# Minibinder variants against ribonuclease VapC

Target, ribonuclease VapC: MSRKKYLLDTSALLALIEAESGADRVREIFTRKQVILPWTVLMEVYYISFQERGQQEAETRFAMLRHSSAEVIWEMSEAITLMAAKIKAENRISFADAVISALAIQHNAVLVHKDPEYEQLVGQVEMEALPFKT

Starting binder: MELSKKEKAELKNRIDGTAQSSYDKLKKAIKDGDSSGAVAMHARRYAASLQFAKDMLAAMPEKPD

Predicted structure:
Amino acid sequence: MSRKKYLLDTSALLALIEAESGADRVREIFTRKQVILPWTVLMEVYYISFQERGQQEAETRFAMLRHSSAEVIWEMSEAITLMAAKIKAENRISFADAVISALAIQHNAVLVHKDPEYEQLVGQVEMEALPFKT
Amino acid sequence: MELSKKEKAELKNRIDGTAQSSYDKLKKAIKDGDSSGAVAMHARRYAASLQFAKDMLAAMPEKPD
């Protein structure tokens, strides 16, 4: 029987990293579930960490994620690209979030997030919203 | 994905360096007389960095020596 996969968007991953509200749930997911991280999420975590904490912090956080149990998705198929494009065209949603959403659908994964932007996609992708309080 | 014992030790050294940097920022905020909110933010960031490192090291696949 296949296990349910969990795809963490940037906001969910940063909740764990910065110990925001929802961190305990993300930790549980990392410990007990199959975790998928899209390349877009890794890119965003790196540049945000670089801007806020400097390059060494960004590199160290990236290394910790890369050597974790998480599966990283580095590539986009043509089908995923067109799906992300459609999501972007039909919604007021960022480029990164459209890509993240398309990858979640492709992998039949639960999209874990702290970003209300994803509410536009209710019914299109299975989601778990983390608490928005800090 | 899996790290050797040596590679884990090297990553732990880098983690220690970034934790020290976070601690140094907390110390500087206190020394400079920054607001209680700013000091609390730096303390929270330091504590978060330690917890995240603990969580990720615990989540790494184990590899025999």
């Amino acid at each position: 029987m296949s296990r349910k996969k969990y795809l963490l968007d940037t906001s969910a991953l940063l909740a764990l990293i910065e110990a925001e509200s929802g961190a305990d749930r993300v930790r549980e997911i990392f410990t007990r579930k199959q975790v998928i991280l899209p390349w877009t999420v890794l890119m965003e975590v790196y540049y945000i960490s670089f801007q806020e904490r400097g390059q060494q912090e960004a590199e160290t956080r990236f290394a910790m994620l890369r050597h974790s149990s998480a599966e990283v998705i580095w590539e986009m198929s043509e089908a995923i690209t067109l799906m992300a494009a459609k999501i972007k065209a039909e919604n007021r949603i960022s480029f990164a979030d459209a890509v993240i959403s398309a990858l979640a659908i492709q992998h039949n994964a639960v999209l874990v997030h702290k970003d209300p932007e994803y509410e536009q996609l209710v019914g299109q992708v299975e989601m778990e919203a983390l608490p928005f309080k800090t | 994905m899996e790290l050797s014992k040596k590679e884990k030790a090297e990553l732990k050294n880098r983690i220690d360096g970034t934790a020290q940097s976070s601690y140094d920022k907390l110390k500087k905020a206190i020394k400079d007389g920054d607001s209680s909110g700013a000091v609390a933010m730096h303390a929270r960031r330091y504590a978060a960095s330690l917890q995240f490192a603990k969580d990720m090291l615990a989540a790494m696949p184990e590899k025999p020596d």

All structures and binding effects described here came from computation rather than measurement.

1. Ala48Met severely compromised predicted affinity relative to the starting design. Ala48, in the binder's second helix, had rested against target Glu18, and with methionine there the complex could not be modelled reliably. The site probably lacked room for a long side chain.

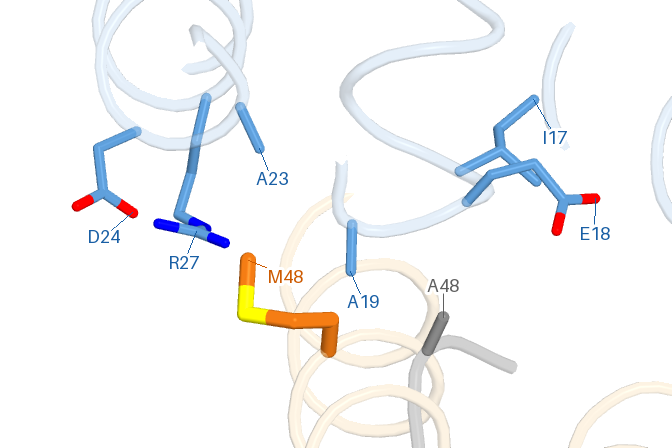
Ala48Met near target Ile17, Glu18 and Arg27, with the old side chain gray, the new one orange and target residues blue. Throughout, dashed lines are the polar contacts of just the one model drawn; the text follows the consensus of the predictions, so the two can differ.

2. With Arg14Val and Arg45Leu, predicted binding suffered badly. Binder Arg14 had grazed target Glu59, Thr60 and Ala63, while binder Arg45 lay against target Arg53. Although leucine removed that like-charge pairing, no dependable pose emerged, and the loss could not be assigned to either mutation.

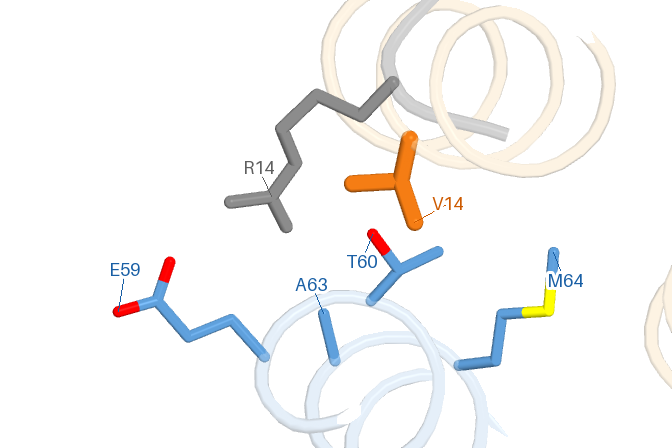
Arg14Val with target Glu59, Thr60, Ala63 and Met64.

3. Arg14Tyr with Thr18Lys was computed to be strongly unfavorable. Thr18, in the binder's first helix, had sat against target Gln56, Glu57 and Thr60. The variant had no clear placement; lysine may have been too long for this spot despite the nearby acid, though the tyrosine could also have contributed.

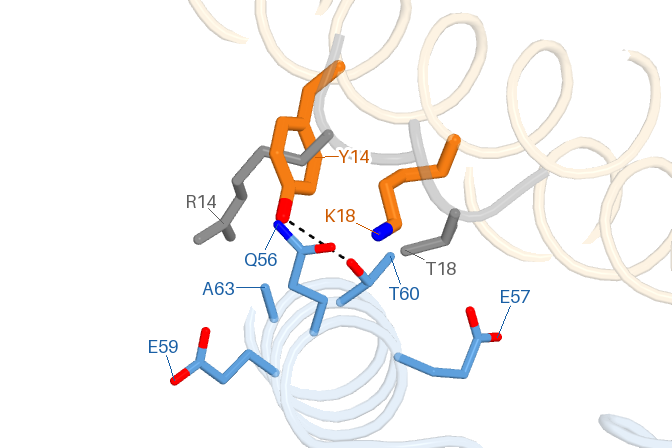
Thr18Lys and Arg14Tyr with target Gln56, Glu57, Glu59, Thr60 and Ala63.

4. The Ile15Arg variant's affinity was estimated to be far lower than that of the running best. Binder Ile15 had made a nonpolar contact with target Met64. Burying a charge there was probably costly, although the resulting model was too uncertain to show it.

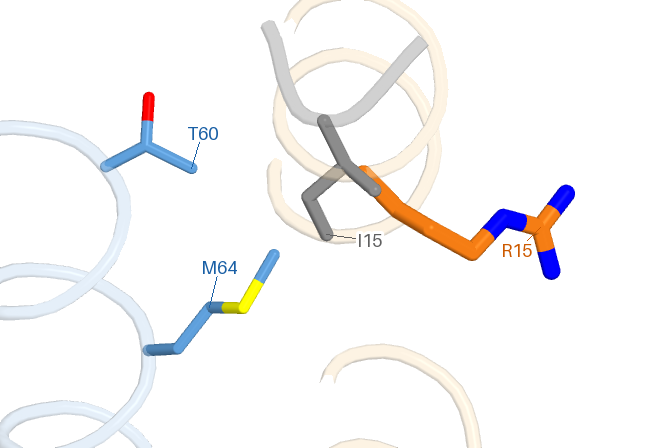
Ile15Arg with target Thr60 and Met64.

5. For predicted binding, Arg14Ala was detrimental. Binder Arg14 had only brushed target Glu59, Thr60 and Ala63, yet truncating it left no trustworthy pose. Its positive charge may have helped near this acidic stretch even without close packing.

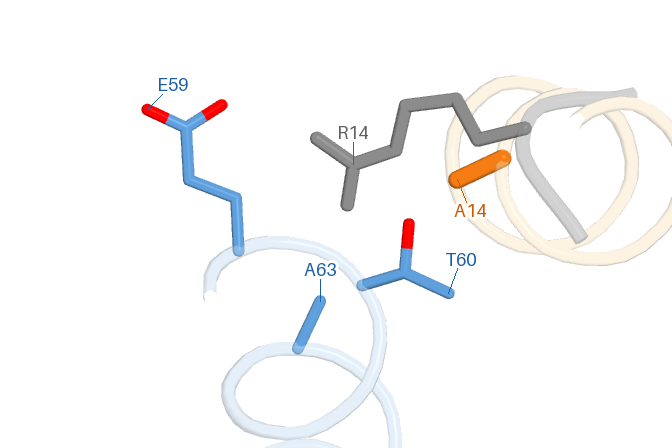
Arg14Ala with target Glu59, Thr60 and Ala63.

6. Lys25Asp with Phe52Thr greatly compromised predicted affinity. Binder Phe52 had nestled among target Leu16, Ile17, Arg61, Met64 and Leu65, whereas binder Lys25 scarcely reached target Arg53. The variant could not be placed reliably. Emptying a largely hydrophobic pocket seemed the likelier cause, but neither mutation was tested alone.

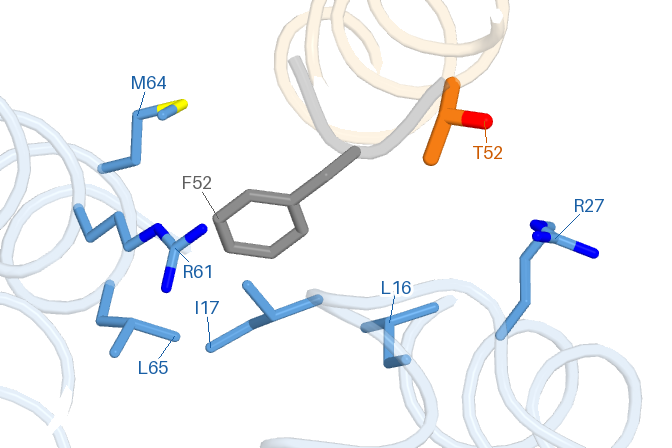
Phe52Thr, with the variant laid onto the earlier design's pose, among target Leu16, Ile17, Arg61, Met64 and Leu65.

7. With Ile15Leu, modelled binding suffered heavily. Leucine kept the size and nonpolar character of the side chain that had met target Met64, yet no reliable complex was obtained. This suggested that isoleucine's branching mattered as well as its hydrophobicity.

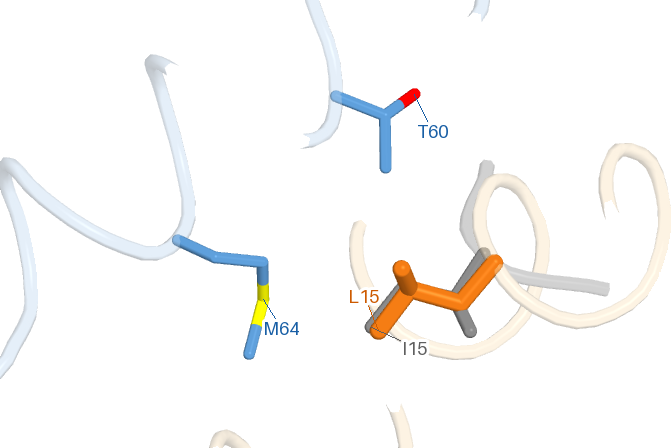
Ile15Leu with target Thr60 and Met64.

8. Leu3Phe with Lys25Glu was predicted to be highly unfavorable. Leu3, in the binder's N-terminal loop, had leaned on target His67, and binder Lys25 lay at the fringe near target Arg53. A rigid ring may have fitted poorly against the histidine, but the pose was too uncertain to settle the cause.

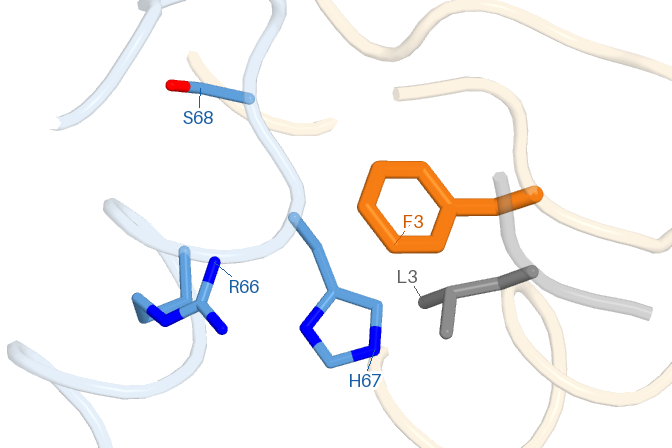
Leu3Phe with target Arg66, His67 and Ser68.

9. The Asp55Val and Met56Glu variant's affinity was estimated to be far below that of the running best, still the starting design. Binder Asp55 had formed a salt bridge with target Arg27, and binder Met56 had covered target Phe30 and Met64. No credible pose remained, plausibly because a carboxylate now faced that nonpolar patch.

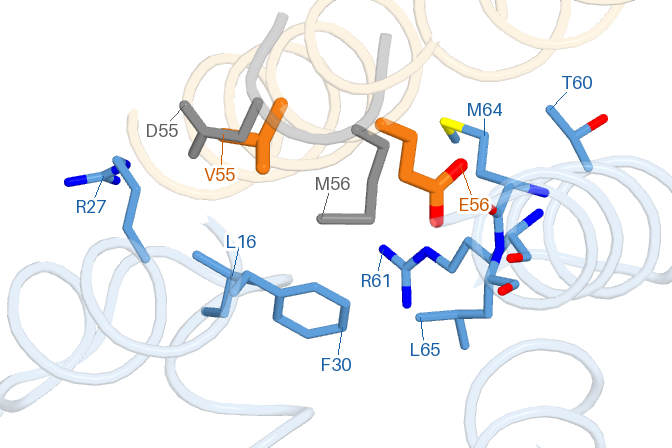
Met56Glu and Asp55Val, with the variant laid onto the earlier design's pose, near target Arg27, Phe30 and Met64.

10. For predicted binding, Met1Ser with Ser49Phe was greatly beneficial. Binder Ser49 had made no lasting contact, whereas Phe49 reached from the second helix to target Glu57, Thr60 and Met64. Binder Ser1 formed a backbone hydrogen bond with target Ser68, which Met1 had only skimmed, and binder Thr18 gained a hydrogen bond to target Thr60. The added nonpolar burial probably helped, though the two mutations were not separated. Both were carried forward.

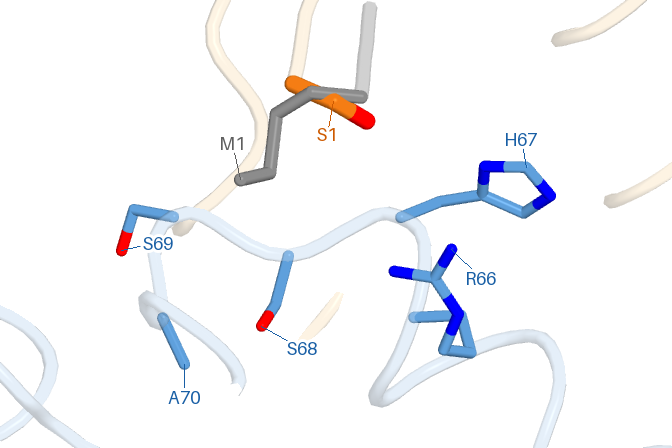
Met1Ser with target Arg66, His67, Ser68 and Ser69.

11. Leu3Ile with Thr18Val improved predicted affinity. Binder Ile3 kept the contact with target His67. Binder Val18 gave up threonine's hydrogen bond to target Thr60 but fitted against target Gln56, Glu57 and Thr60, suggesting that the hydroxyl was dispensable if the compact shape remained. The pair joined the running best.

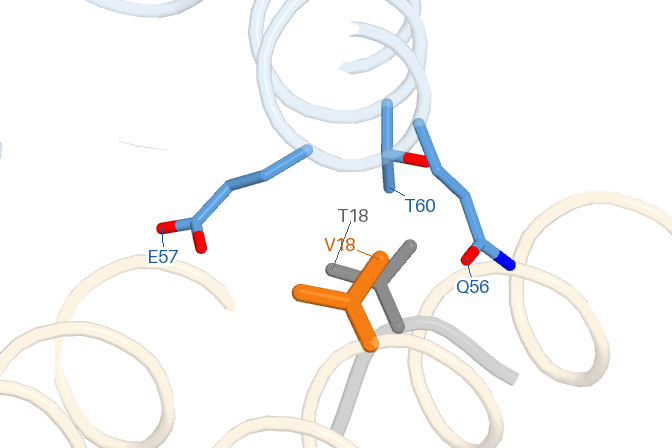
Thr18Val with target Gln56, Glu57 and Thr60.

12. With Leu11Val and Arg45Lys, computed binding suffered. Binder Leu11 had pressed against target Met64, which the shorter valine hardly reached, and binder Ala53 also lost that contact. Binder Lys45 kept the like-charge contact with target Arg53, so looser packing around the methionine seemed the better explanation.

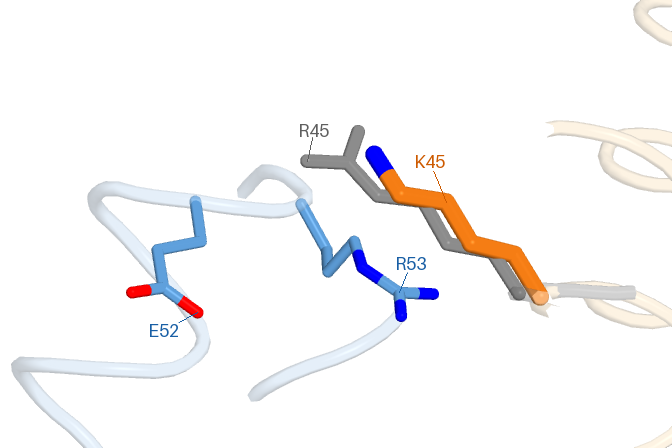
Arg45Lys with target Glu52 and Arg53.

13. Ile3Thr with Pro61Tyr was modelled as unfavorable. In the binder's terminal loops, Ile3 had lain against target His67 and Pro61 against target Ser68 and Ser69. Neither replacement held a steady contact, and new packing by binder Leu11 and Lys63 apparently did not compensate.

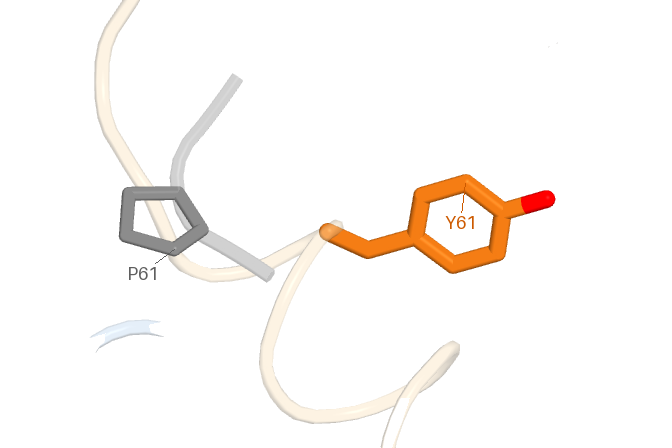
Pro61Tyr, with the old binder laid onto the new pose and no target residue close enough to draw.

14. The Asn13Asp variant's affinity was estimated to be close to that of the running best. Neither side chain engaged the target steadily from this first-helix position, which probably explained why the added charge mattered little. The mutation was not kept.

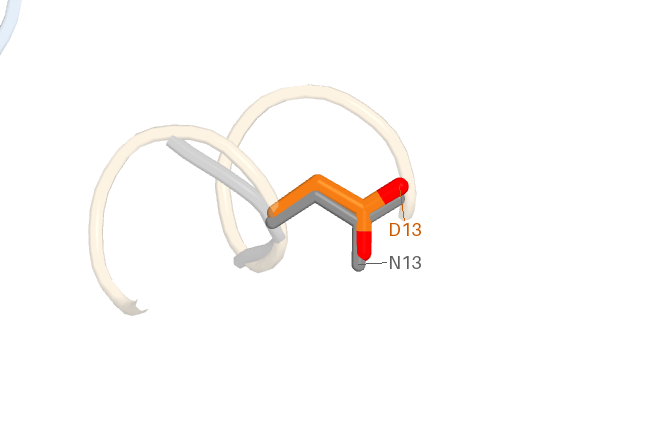
Asn13Asp, with no target residue close enough to draw.

15. For predicted binding, Ser1Glu with Asp55Ile was about neutral. Binder Glu1 gained a salt bridge with target Arg66, while binder Ile55 still touched target Arg27 but lost aspartate's salt bridge to it. The changes may have cancelled, or each may have mattered little. Neither was carried forward.

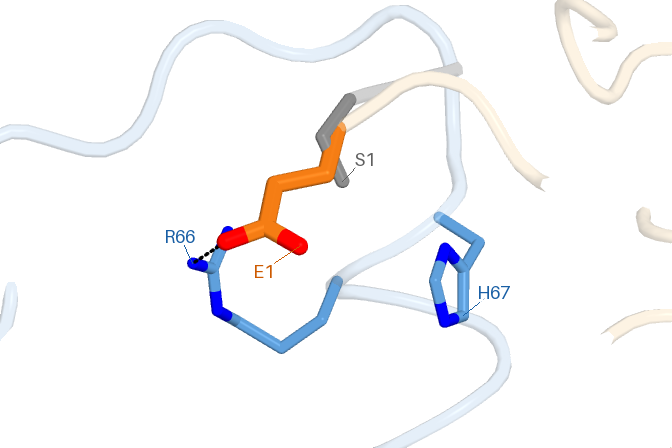
Ser1Glu with target Arg66 and His67.

16. Glu2Pro improved predicted affinity. Binder residue 2 only grazed target His67 before and after, but the neighboring Ser1 gained a hydrogen bond from its backbone to that histidine. Proline may have stiffened the loop in a suitable shape. This variant became the running best.

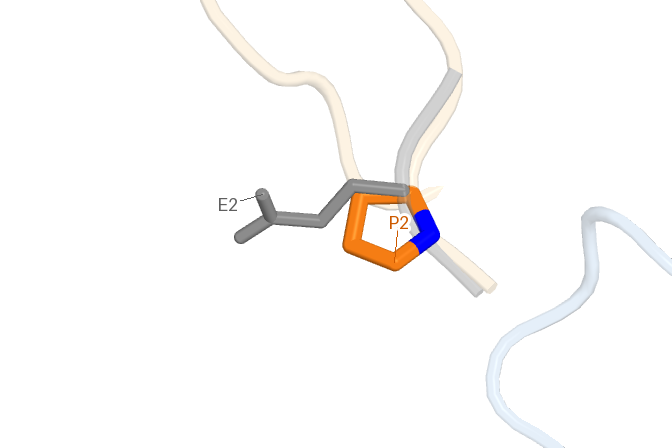
Glu2Pro, with no target residue near enough to be shown.

17. With Glu7Asn and Phe52Tyr, binding was expected to suffer. Binder Tyr52 hydrogen-bonded to the backbone of target Arg61 but lost phenylalanine's contact with target Leu65, and binder residue 7 lost its faint contact with target His67. The hydroxyl may have suited the pocket poorly, a cost that new hydrogen bonds from binder Ser1 and Arg44 apparently did not offset.

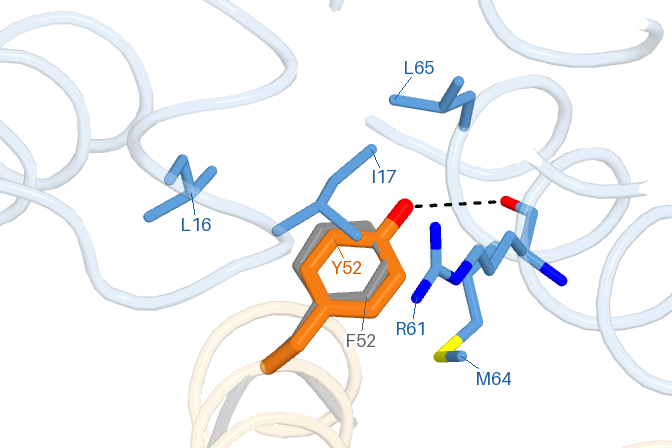
Phe52Tyr with target Leu16, Ile17, Arg61, Met64 and Leu65.

18. Gly17His with Val18Tyr was computed to be very unfavorable. Binder Tyr18 still met target Gln56 and Glu57 but lost Thr60, and binder His17 made no steady contact where glycine had skimmed target Gln56. Binder Ala53 also parted from target Met64, so the added bulk may have pushed the helices off the target.

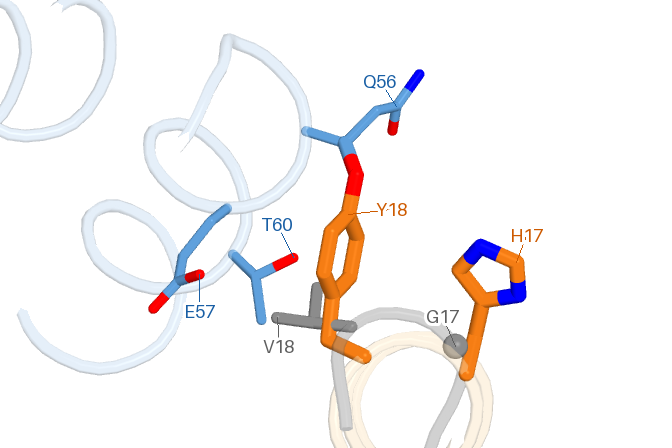
Val18Tyr and Gly17His with target Gln56, Glu57 and Thr60.

19. The Ile3His and Lys25Asp variant's affinity was estimated to be lower than that of the running best. Binder His3 lost isoleucine's contact with target His67, and binder Ser1 lost backbone hydrogen bonds to target Arg66 and His67, suggesting a loosened N-terminal loop. Binder Asp25 formed no salt bridge with target Arg53 despite its opposite charge.

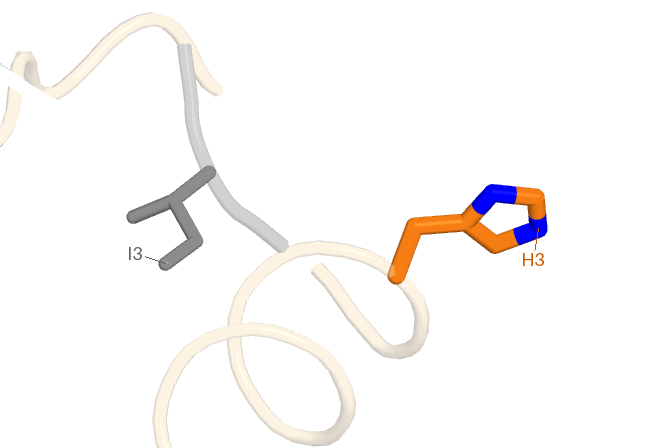
Ile3His, with the old binder laid onto the new pose and no target residue near enough to be shown.

The best design overall was variant 16, which carried Met1Ser, Glu2Pro, Leu3Ile, Thr18Val and Ser49Phe. It had a confidently modelled interface and was predicted to bind far better than the starting design.

Final binder: SPISKKEKAELKNRIDGVAQSSYDKLKKAIKDGDSSGAVAMHARRYAAFLQFAKDMLAAMPEKPD

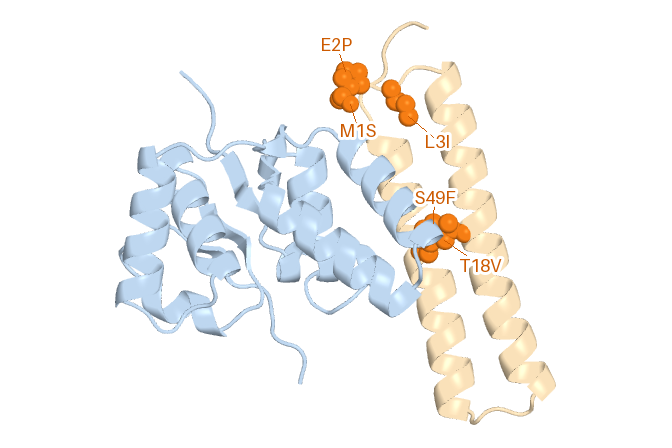
The whole final complex, with the target pale blue, the binder pale orange and the side chains that differ from the start as orange spheres.

Against this target, the predictions favored close nonpolar packing around target Met64, supplied by binder Leu11, Ile15, Phe49, Phe52, Ala53, Met56 and Met60. The preferred designs had phenylalanine at binder positions 49 and 52, isoleucine at 15 and methionine at 56. Around that core, they kept small side chains at Ala48 and Val18, and Arg14 near target Glu59. At target His67, they favored an aliphatic residue at binder position 3 preceded by proline. The preferences at positions 2, 14, 15 and 48 came from single mutations; the others were inferred from pairs.

The predictions argued against charged or polar groups in the nonpolar core, extra bulk at binder positions 18 and 48, and loop substitutions that gave up contact with target His67, Ser68 and Ser69. New hydrogen bonds or salt bridges were not always accompanied by better predicted binding, so the favored approach was to secure the nonpolar fit first.